The target is protein TolB from Cyanophyceae, possibly a single domain of it. The site is a set of strands and connecting loops near its C-terminal end, and the design is a 63-residue minibinder.

Target sequence: MVYSPDGRYLASGSGDKTIKIWEVATGKQLRTLTGHSNWVRSVVYSPDGRYLASGSGDKTIKIWEVATGKQLRTLTGHSNWVRSVAYSPDGRYLASGSGDKTIKIWEVATGKQLHTLTGHSNWVTSVAYSPDGRYLASGSDDNTSKIWRVGR

Starting binder: DSPAIRLQHRIFEGARPVLAEADRELPDSPIMATVRPSGDTAPVILRDLSTGETKTYDVDLPQ

Co-folded model of the target and the binder:
Amino acid sequence: MVYSPDGRYLASGSGDKTIKIWEVATGKQLRTLTGHSNWVRSVVYSPDGRYLASGSGDKTIKIWEVATGKQLRTLTGHSNWVRSVAYSPDGRYLASGSGDKTIKIWEVATGKQLHTLTGHSNWVTSVAYSPDGRYLASGSDDNTSKIWRVGR
Amino acid sequence: DSPAIRLQHRIFEGARPVLAEADRELPDSPIMATVRPSGDTAPVILRDLSTGETKTYDVDLPQ
């Protein structure tokens, strides 16, 4: 579950393969986003609140336009479940952590896979950017966290 | 926030001096810092991925 940047909405991924968007003040469900073919394990808003990224057991990441519910992109490349996704603070990049033991960095505007970060020896279960966007932290079932230089 | 995300924030804050030194000493190298938390402290193994060389630090992990 994740709040929109203005705090007015929540997004949740589900085992029913959908993402639901809720209005916080009323508790009303506003949208259901369909397209993933397995559990949605991670959802994150872009910093400007206009987009969502979702990671799934279908091995893909999807990018959605919040205002319309439209699926804009599907990012493929991981060979196992995508367990965690994160936007860079400027919204230009997305990081993804996977059961394939890798992290991938993607350019949001093009959908291009830019880097694959290797070093973990088990599932990568969480990723997060530092506030300035220069570093990424990753957590893994290998019982380590790793910090990577990813920006300037 | 999940316990994993809270741990990552503690790790970023504890590793900040190591990362600052890496920025001064290894500004153009790809780096990876590996942390195995043990209570309120952790060893941090900084690796220069271009050379494979490592340096180990002990850091405090703030709450």

The binder's first helix lies across target Tyr135, Ala137 and Ile147, while its first strand forms backbone hydrogen bonds with target Ser145 and Ile147. The end of the helix and the following loop gather around target Arg149.

All structures and outcomes here come from prediction rather than measurement. Each round makes substitutions in the template, the best design so far, and is judged against it.

## Round 1: R36L

For the R36L variant, predicted affinity holds about steady. Binder Arg36, in the first strand, only grazes target Asn143 and Thr144. Leucine rests against Thr144, and binder Val35 gains contact with target Ser145, but binder Gln8 loses target Ala137. These small changes may cancel, and the template stays.

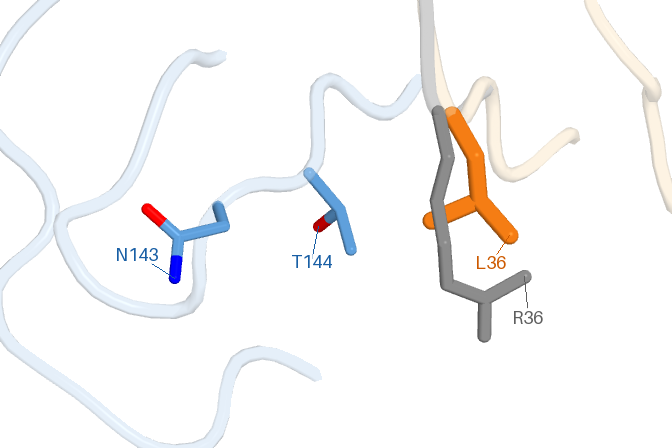
R36L beside target Asn143 and Thr144, with the old side chain gray, the new one orange and target residues blue. Each close-up shows one of several predicted models, with close polar atoms joined by dashes; the description keeps to bonds found in a majority of the models.

## Round 2: Q8T, A15W, A22Y, P27W

Together, Q8T, A15W, A22Y and P27W make predicted binding far worse. In the template, binder Gln8 hydrogen-bonds to target Ser126, while binder Ala22 and Pro27 make backbone hydrogen bonds to target Arg149 and Arg152. Three new aromatic rings may crowd the interface, but the variant cannot be placed reliably.

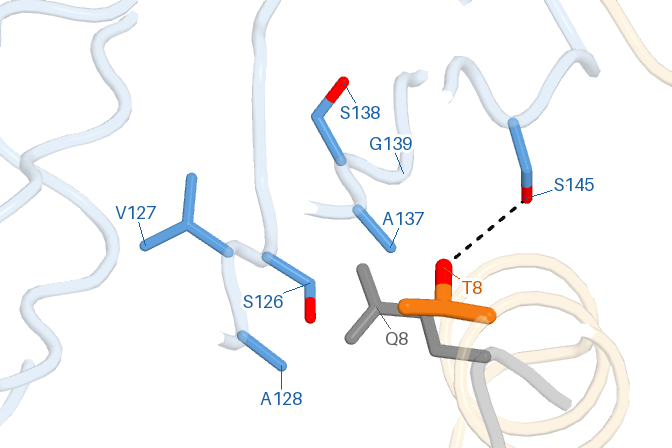
Q8T near target Ser126 and Ala137.

## Round 3: A15P, L19Y, I31M, V35M

With A15P, L19Y, I31M and V35M, the binder is expected to bind far less avidly. No dependable complex emerges. Proline could disrupt the helix, and tyrosine may not fit where binder Leu19 meets target Tyr135 and Ile147, though neither is tested alone.

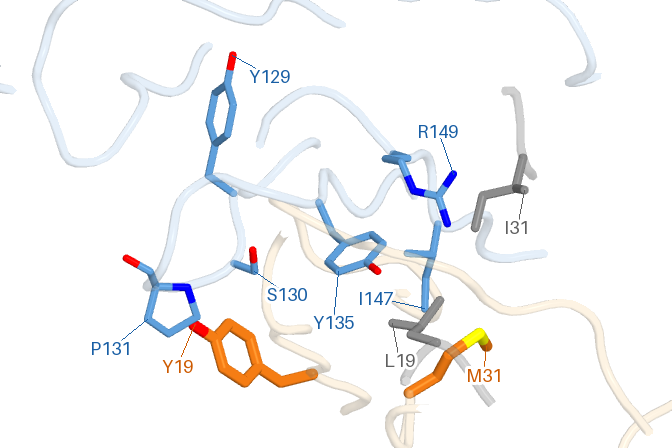
L19Y and I31M laid onto the earlier design's pose, near target Tyr135, Ile147 and Arg149.

## Round 4: M32H

For predicted binding, M32H is detrimental. Binder Met32, in the first strand, lies against target Lys146 and Trp148, whereas histidine keeps only Trp148. Flexible, nonpolar methionine probably spans the two better than a compact, polar ring.

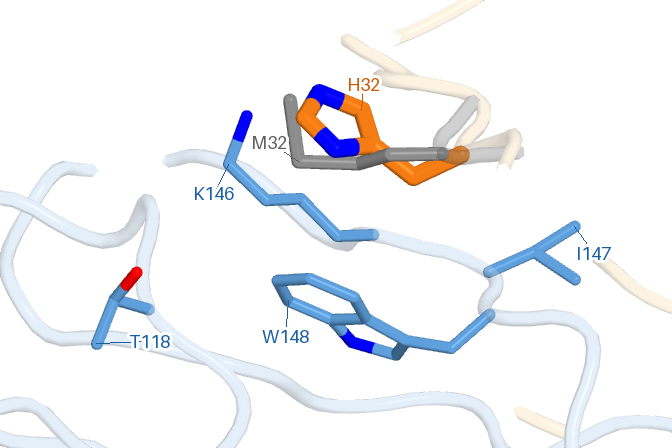
M32H beside target Lys146 and Trp148.

## Round 5: Q8W

Grafting Q8W onto the template leaves its modelled grip essentially unchanged. At this helix position, tryptophan keeps glutamine's hydrogen bond to target Ser126 and contact with Ala137, and spreads onto Ser138 and Gly139. Meanwhile, binder Phe12 loses target Leu136. Covering more surface brings no clear gain, so Gln8 stays.

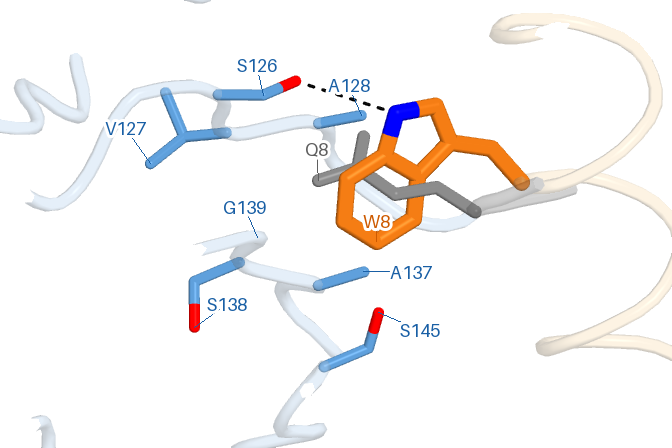
Q8W beside target Ser126, Ala137, Ser138 and Gly139.

## Round 6: I5R, Q8E, I11H, A22I

For the variant with I5R, Q8E, I11H and A22I, computed affinity declines sharply. Its placement is too uncertain to read contacts from. Charged or polar groups replace two isoleucines in the helix, including binder Ile11, which covers target Ile147 in the template. Lost hydrophobic contact is one possible cause.

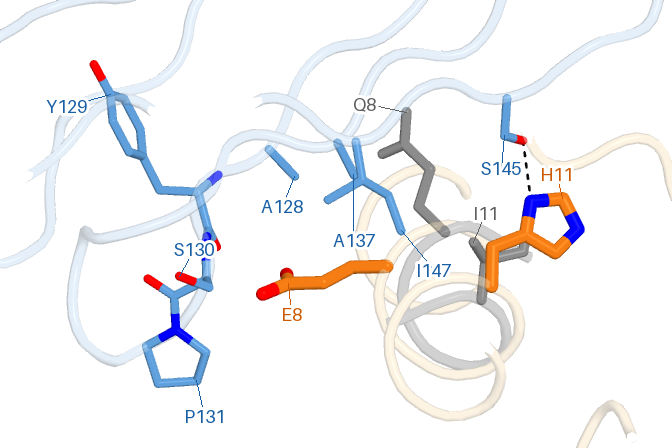
Q8E and I11H near target Ala137 and Ile147.

## Round 7: A22E

A22E alone makes the binder bind far worse in the prediction. Binder Ala22, late in the helix, makes a backbone hydrogen bond to target Arg149. An acid near arginine sounds attractive, yet no trustworthy pose results. Glutamate may disturb the arrangement in which neighbouring binder Asp23 already forms salt bridges with target Arg134 and Arg149.

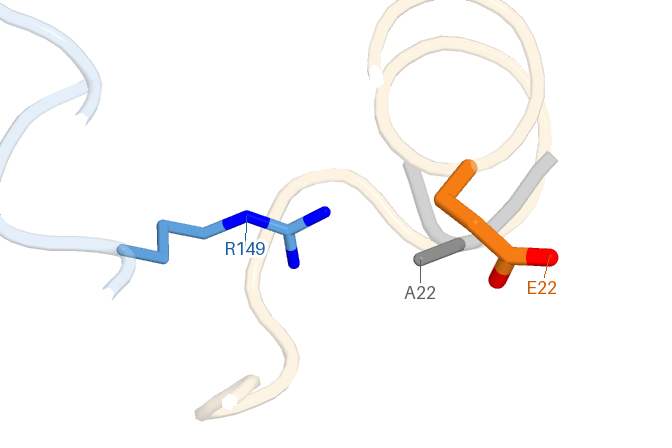
A22E near target Arg149.

## Round 8: A33L

With A33L, the binder is predicted to bind more avidly. This strand position keeps its backbone hydrogen bond to target Ile147 and now also presses its side chain against that residue. Binder Val35 gains contact with target Ser145 too. A medium-sized nonpolar group plausibly fills space that alanine leaves open. A33L joins the template.

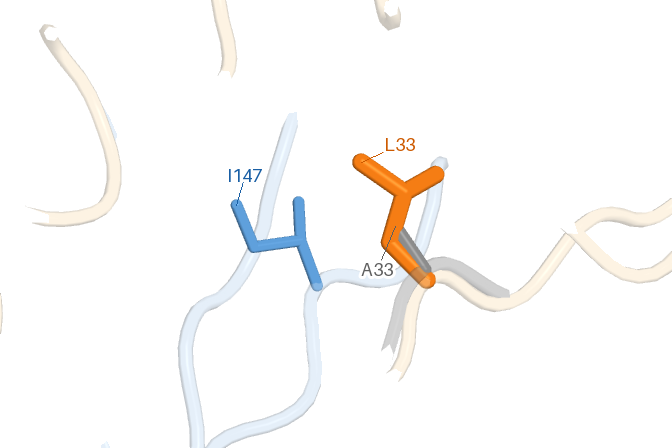
A33L beside target Ile147.

## Round 9: Q8I, F12W, A22Q, S29K

The combination of Q8I, F12W, A22Q and S29K is strongly detrimental to modelled binding. Binder Ile8 reaches target Ala128 but gives up the Ser126 hydrogen bond, and binder Trp12 loses target Tyr129. Binder positions 22 and 29 meet target Arg149 as before. Despite new contacts from binder Asp23 and Ile31, the packing gained in round 8 disappears. Perhaps the larger ring shifts the fit, but no single substitution can be blamed.

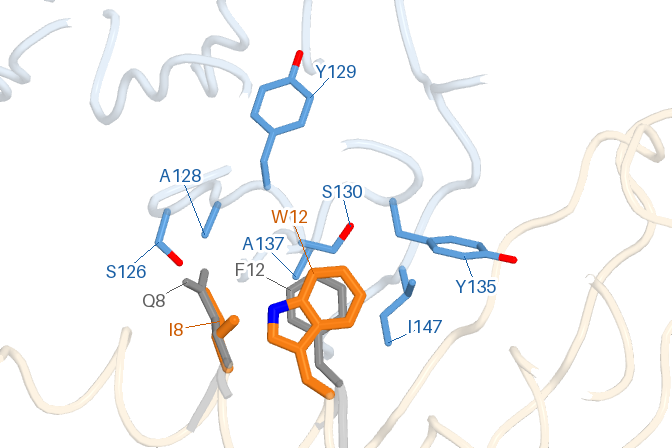
F12W and Q8I among target Ser126, Ala128, Tyr129 and Ile147.

## Round 10: L19W, D23W, L26W, L33Q

Grafting L19W, D23W, L26W and L33Q onto the template greatly loosens its predicted grip. The model finds no convincing arrangement. The set removes the charge behind binder Asp23's salt bridges and replaces both leucines that touch target Ile147, so lost attraction and added bulk could each contribute.

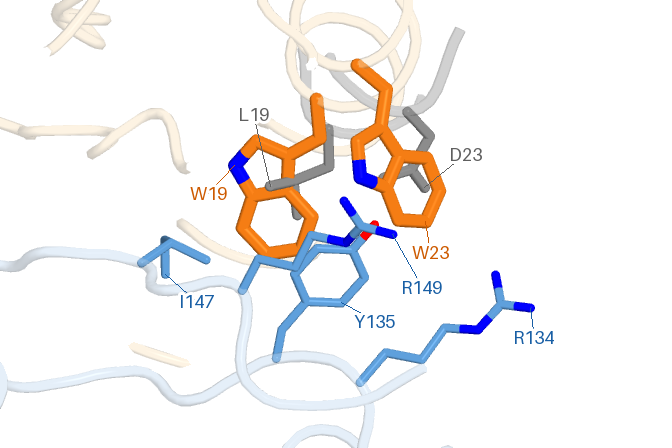
D23W and L19W near target Arg134, Tyr135, Ile147 and Arg149.

## Round 11: Q8L, F12E, M32R, L33Y

For the variant carrying Q8L, F12E, M32R and L33Y, predicted affinity falls steeply. Without a reliable complex, the template offers the only clues. Glutamate would put charge where binder Phe12 meets target Tyr135, Ala137 and Ile147, and binder Arg32 might repel target Lys146.

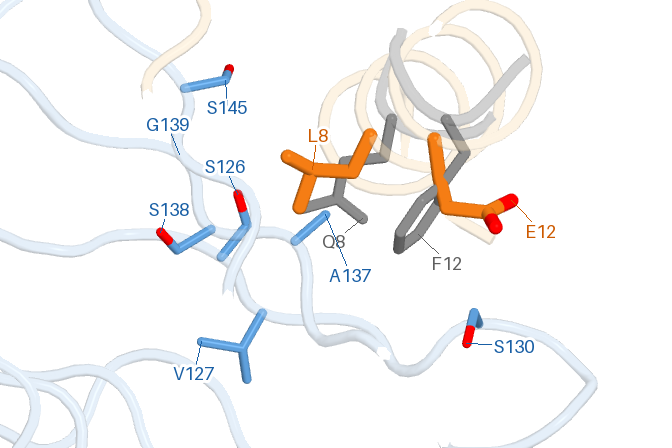
Q8L and F12E near target Ser126, Ser130 and Ala137.

## Round 12: Q8L

On its own, Q8L makes the binder bind better in the model. Leucine trades the hydrogen bond to target Ser126 for close contact with Ser126, Val127, Ala128 and Ser138, while keeping Ala137. Binder Phe12 also reaches target Ala128. Since tryptophan brings no gain here, shape probably matters more than sheer size. Q8L joins the template, showing that a losing combination can hide a useful substitution.

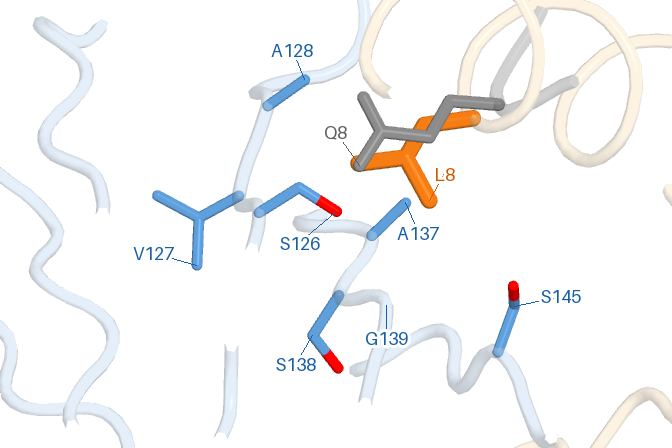
Q8L among target Ser126, Val127, Ala128, Ala137 and Ser138.

## Round 13: I31D

With I31D, the binder is expected to bind far less avidly. Binder Ile31, in the first strand, leans on target Arg149. Aspartate gains a backbone hydrogen bond there but loses that packing, and binder Leu19 loses target Ile147. Nonpolar contact with this arginine seems more valuable here than an opposite charge.

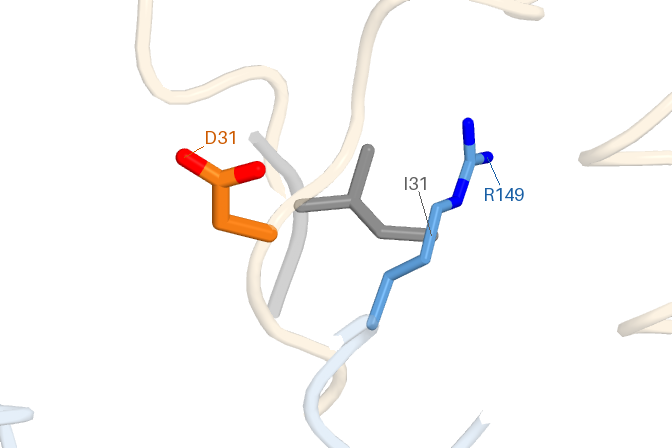
I31D beside target Arg149.

## Round 14: L33W

For computed binding, L33W is strongly detrimental. Tryptophan keeps both the backbone bond and the contact with target Ile147, and adds target Tyr135. However, binder Phe12 no longer reaches Ile147, suggesting that the large ring interferes with the helix's fit.

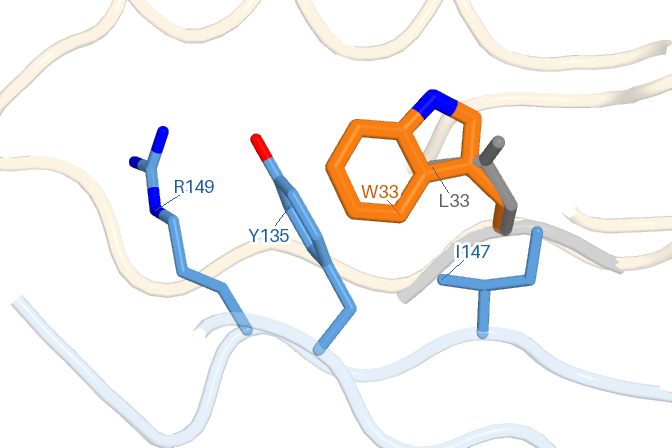
L33W beside target Tyr135 and Ile147.

## Round 15: D1Q, F12L, S29K, P43F

Grafting D1Q, F12L, S29K and P43F onto the template improves its predicted grip. Binder Leu12 keeps target Ser130, Ala137 and Ile147 but gives up Ala128, Tyr129, Tyr135 and Leu136, while binder Val35 gains Ile147. In the loop, binder Lys29 preserves the backbone bond to target Arg149. Binder positions 1, at the terminus, and 43, in the second strand, make no lasting target contact before or after. The contacts do not clearly explain the gain, and all four substitutions enter the template together.

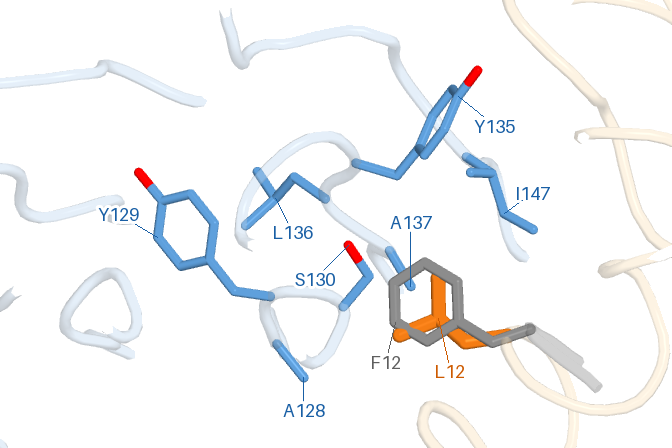
F12L among target Ser130, Tyr135, Ala137 and Ile147.

## Round 16: L33K

For the L33K variant, modelled affinity drops sharply. Lysine keeps leucine's interactions with target Ile147, and binder Ile5 gains target Ser126. But binder Leu12 loses Ile147, and binder Ala22 and Leu26 lose their backbone bonds to target Arg149. A charge in this nonpolar cluster probably unsettles the wider interface, and Leu33 stays.

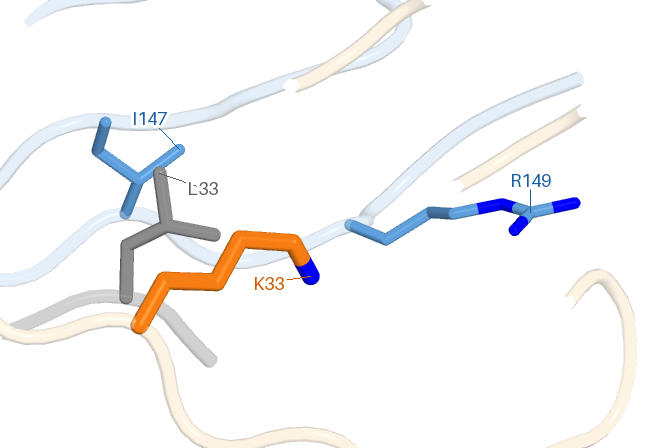
L33K near target Ile147 and Arg149.

## What this target wants

The best design comes from round 15. It carries D1Q, Q8L, F12L, S29K, A33L and P43F, has a confidently modelled interface, and is predicted to bind far better than the start.

Final binder: QSPAIRLLHRILEGARPVLAEADRELPDKPIMLTVRPSGDTAFVILRDLSTGETKTYDVDLPQ

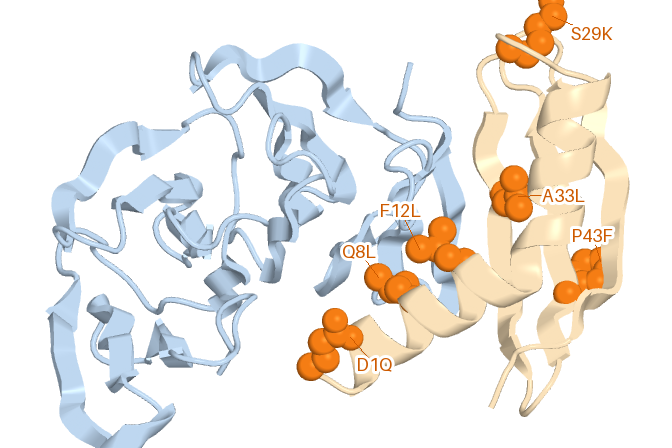
The final complex, with the target pale blue, the binder pale orange and side chains that differ from the start as orange spheres.

The predictions favor a binder strand paired with the backbone of target Ser145, Ile147 and Arg149, and a nonpolar cluster around Ile147 built from binder Ile11, Leu12, Leu19, Leu33 and Val35. The clearest gains come from leucine at binder position 33, against Ile147, and at position 8, over the small residues around target Ala137. Leucine also works at position 12, though its own contribution is not isolated.

They also favor keeping flexible, nonpolar binder Met32 across target Lys146 and Trp148, hydrophobic binder Ile31 against target Arg149, and small Ala22 in the helix. Binder Asp23 supplies the salt bridges to target Arg134 and Arg149, although it is never varied alone. The substitutions to avoid, by these predictions, are acids at binder positions 22 and 31, histidine at 32, and either the bulk of tryptophan or the charge of lysine at 33.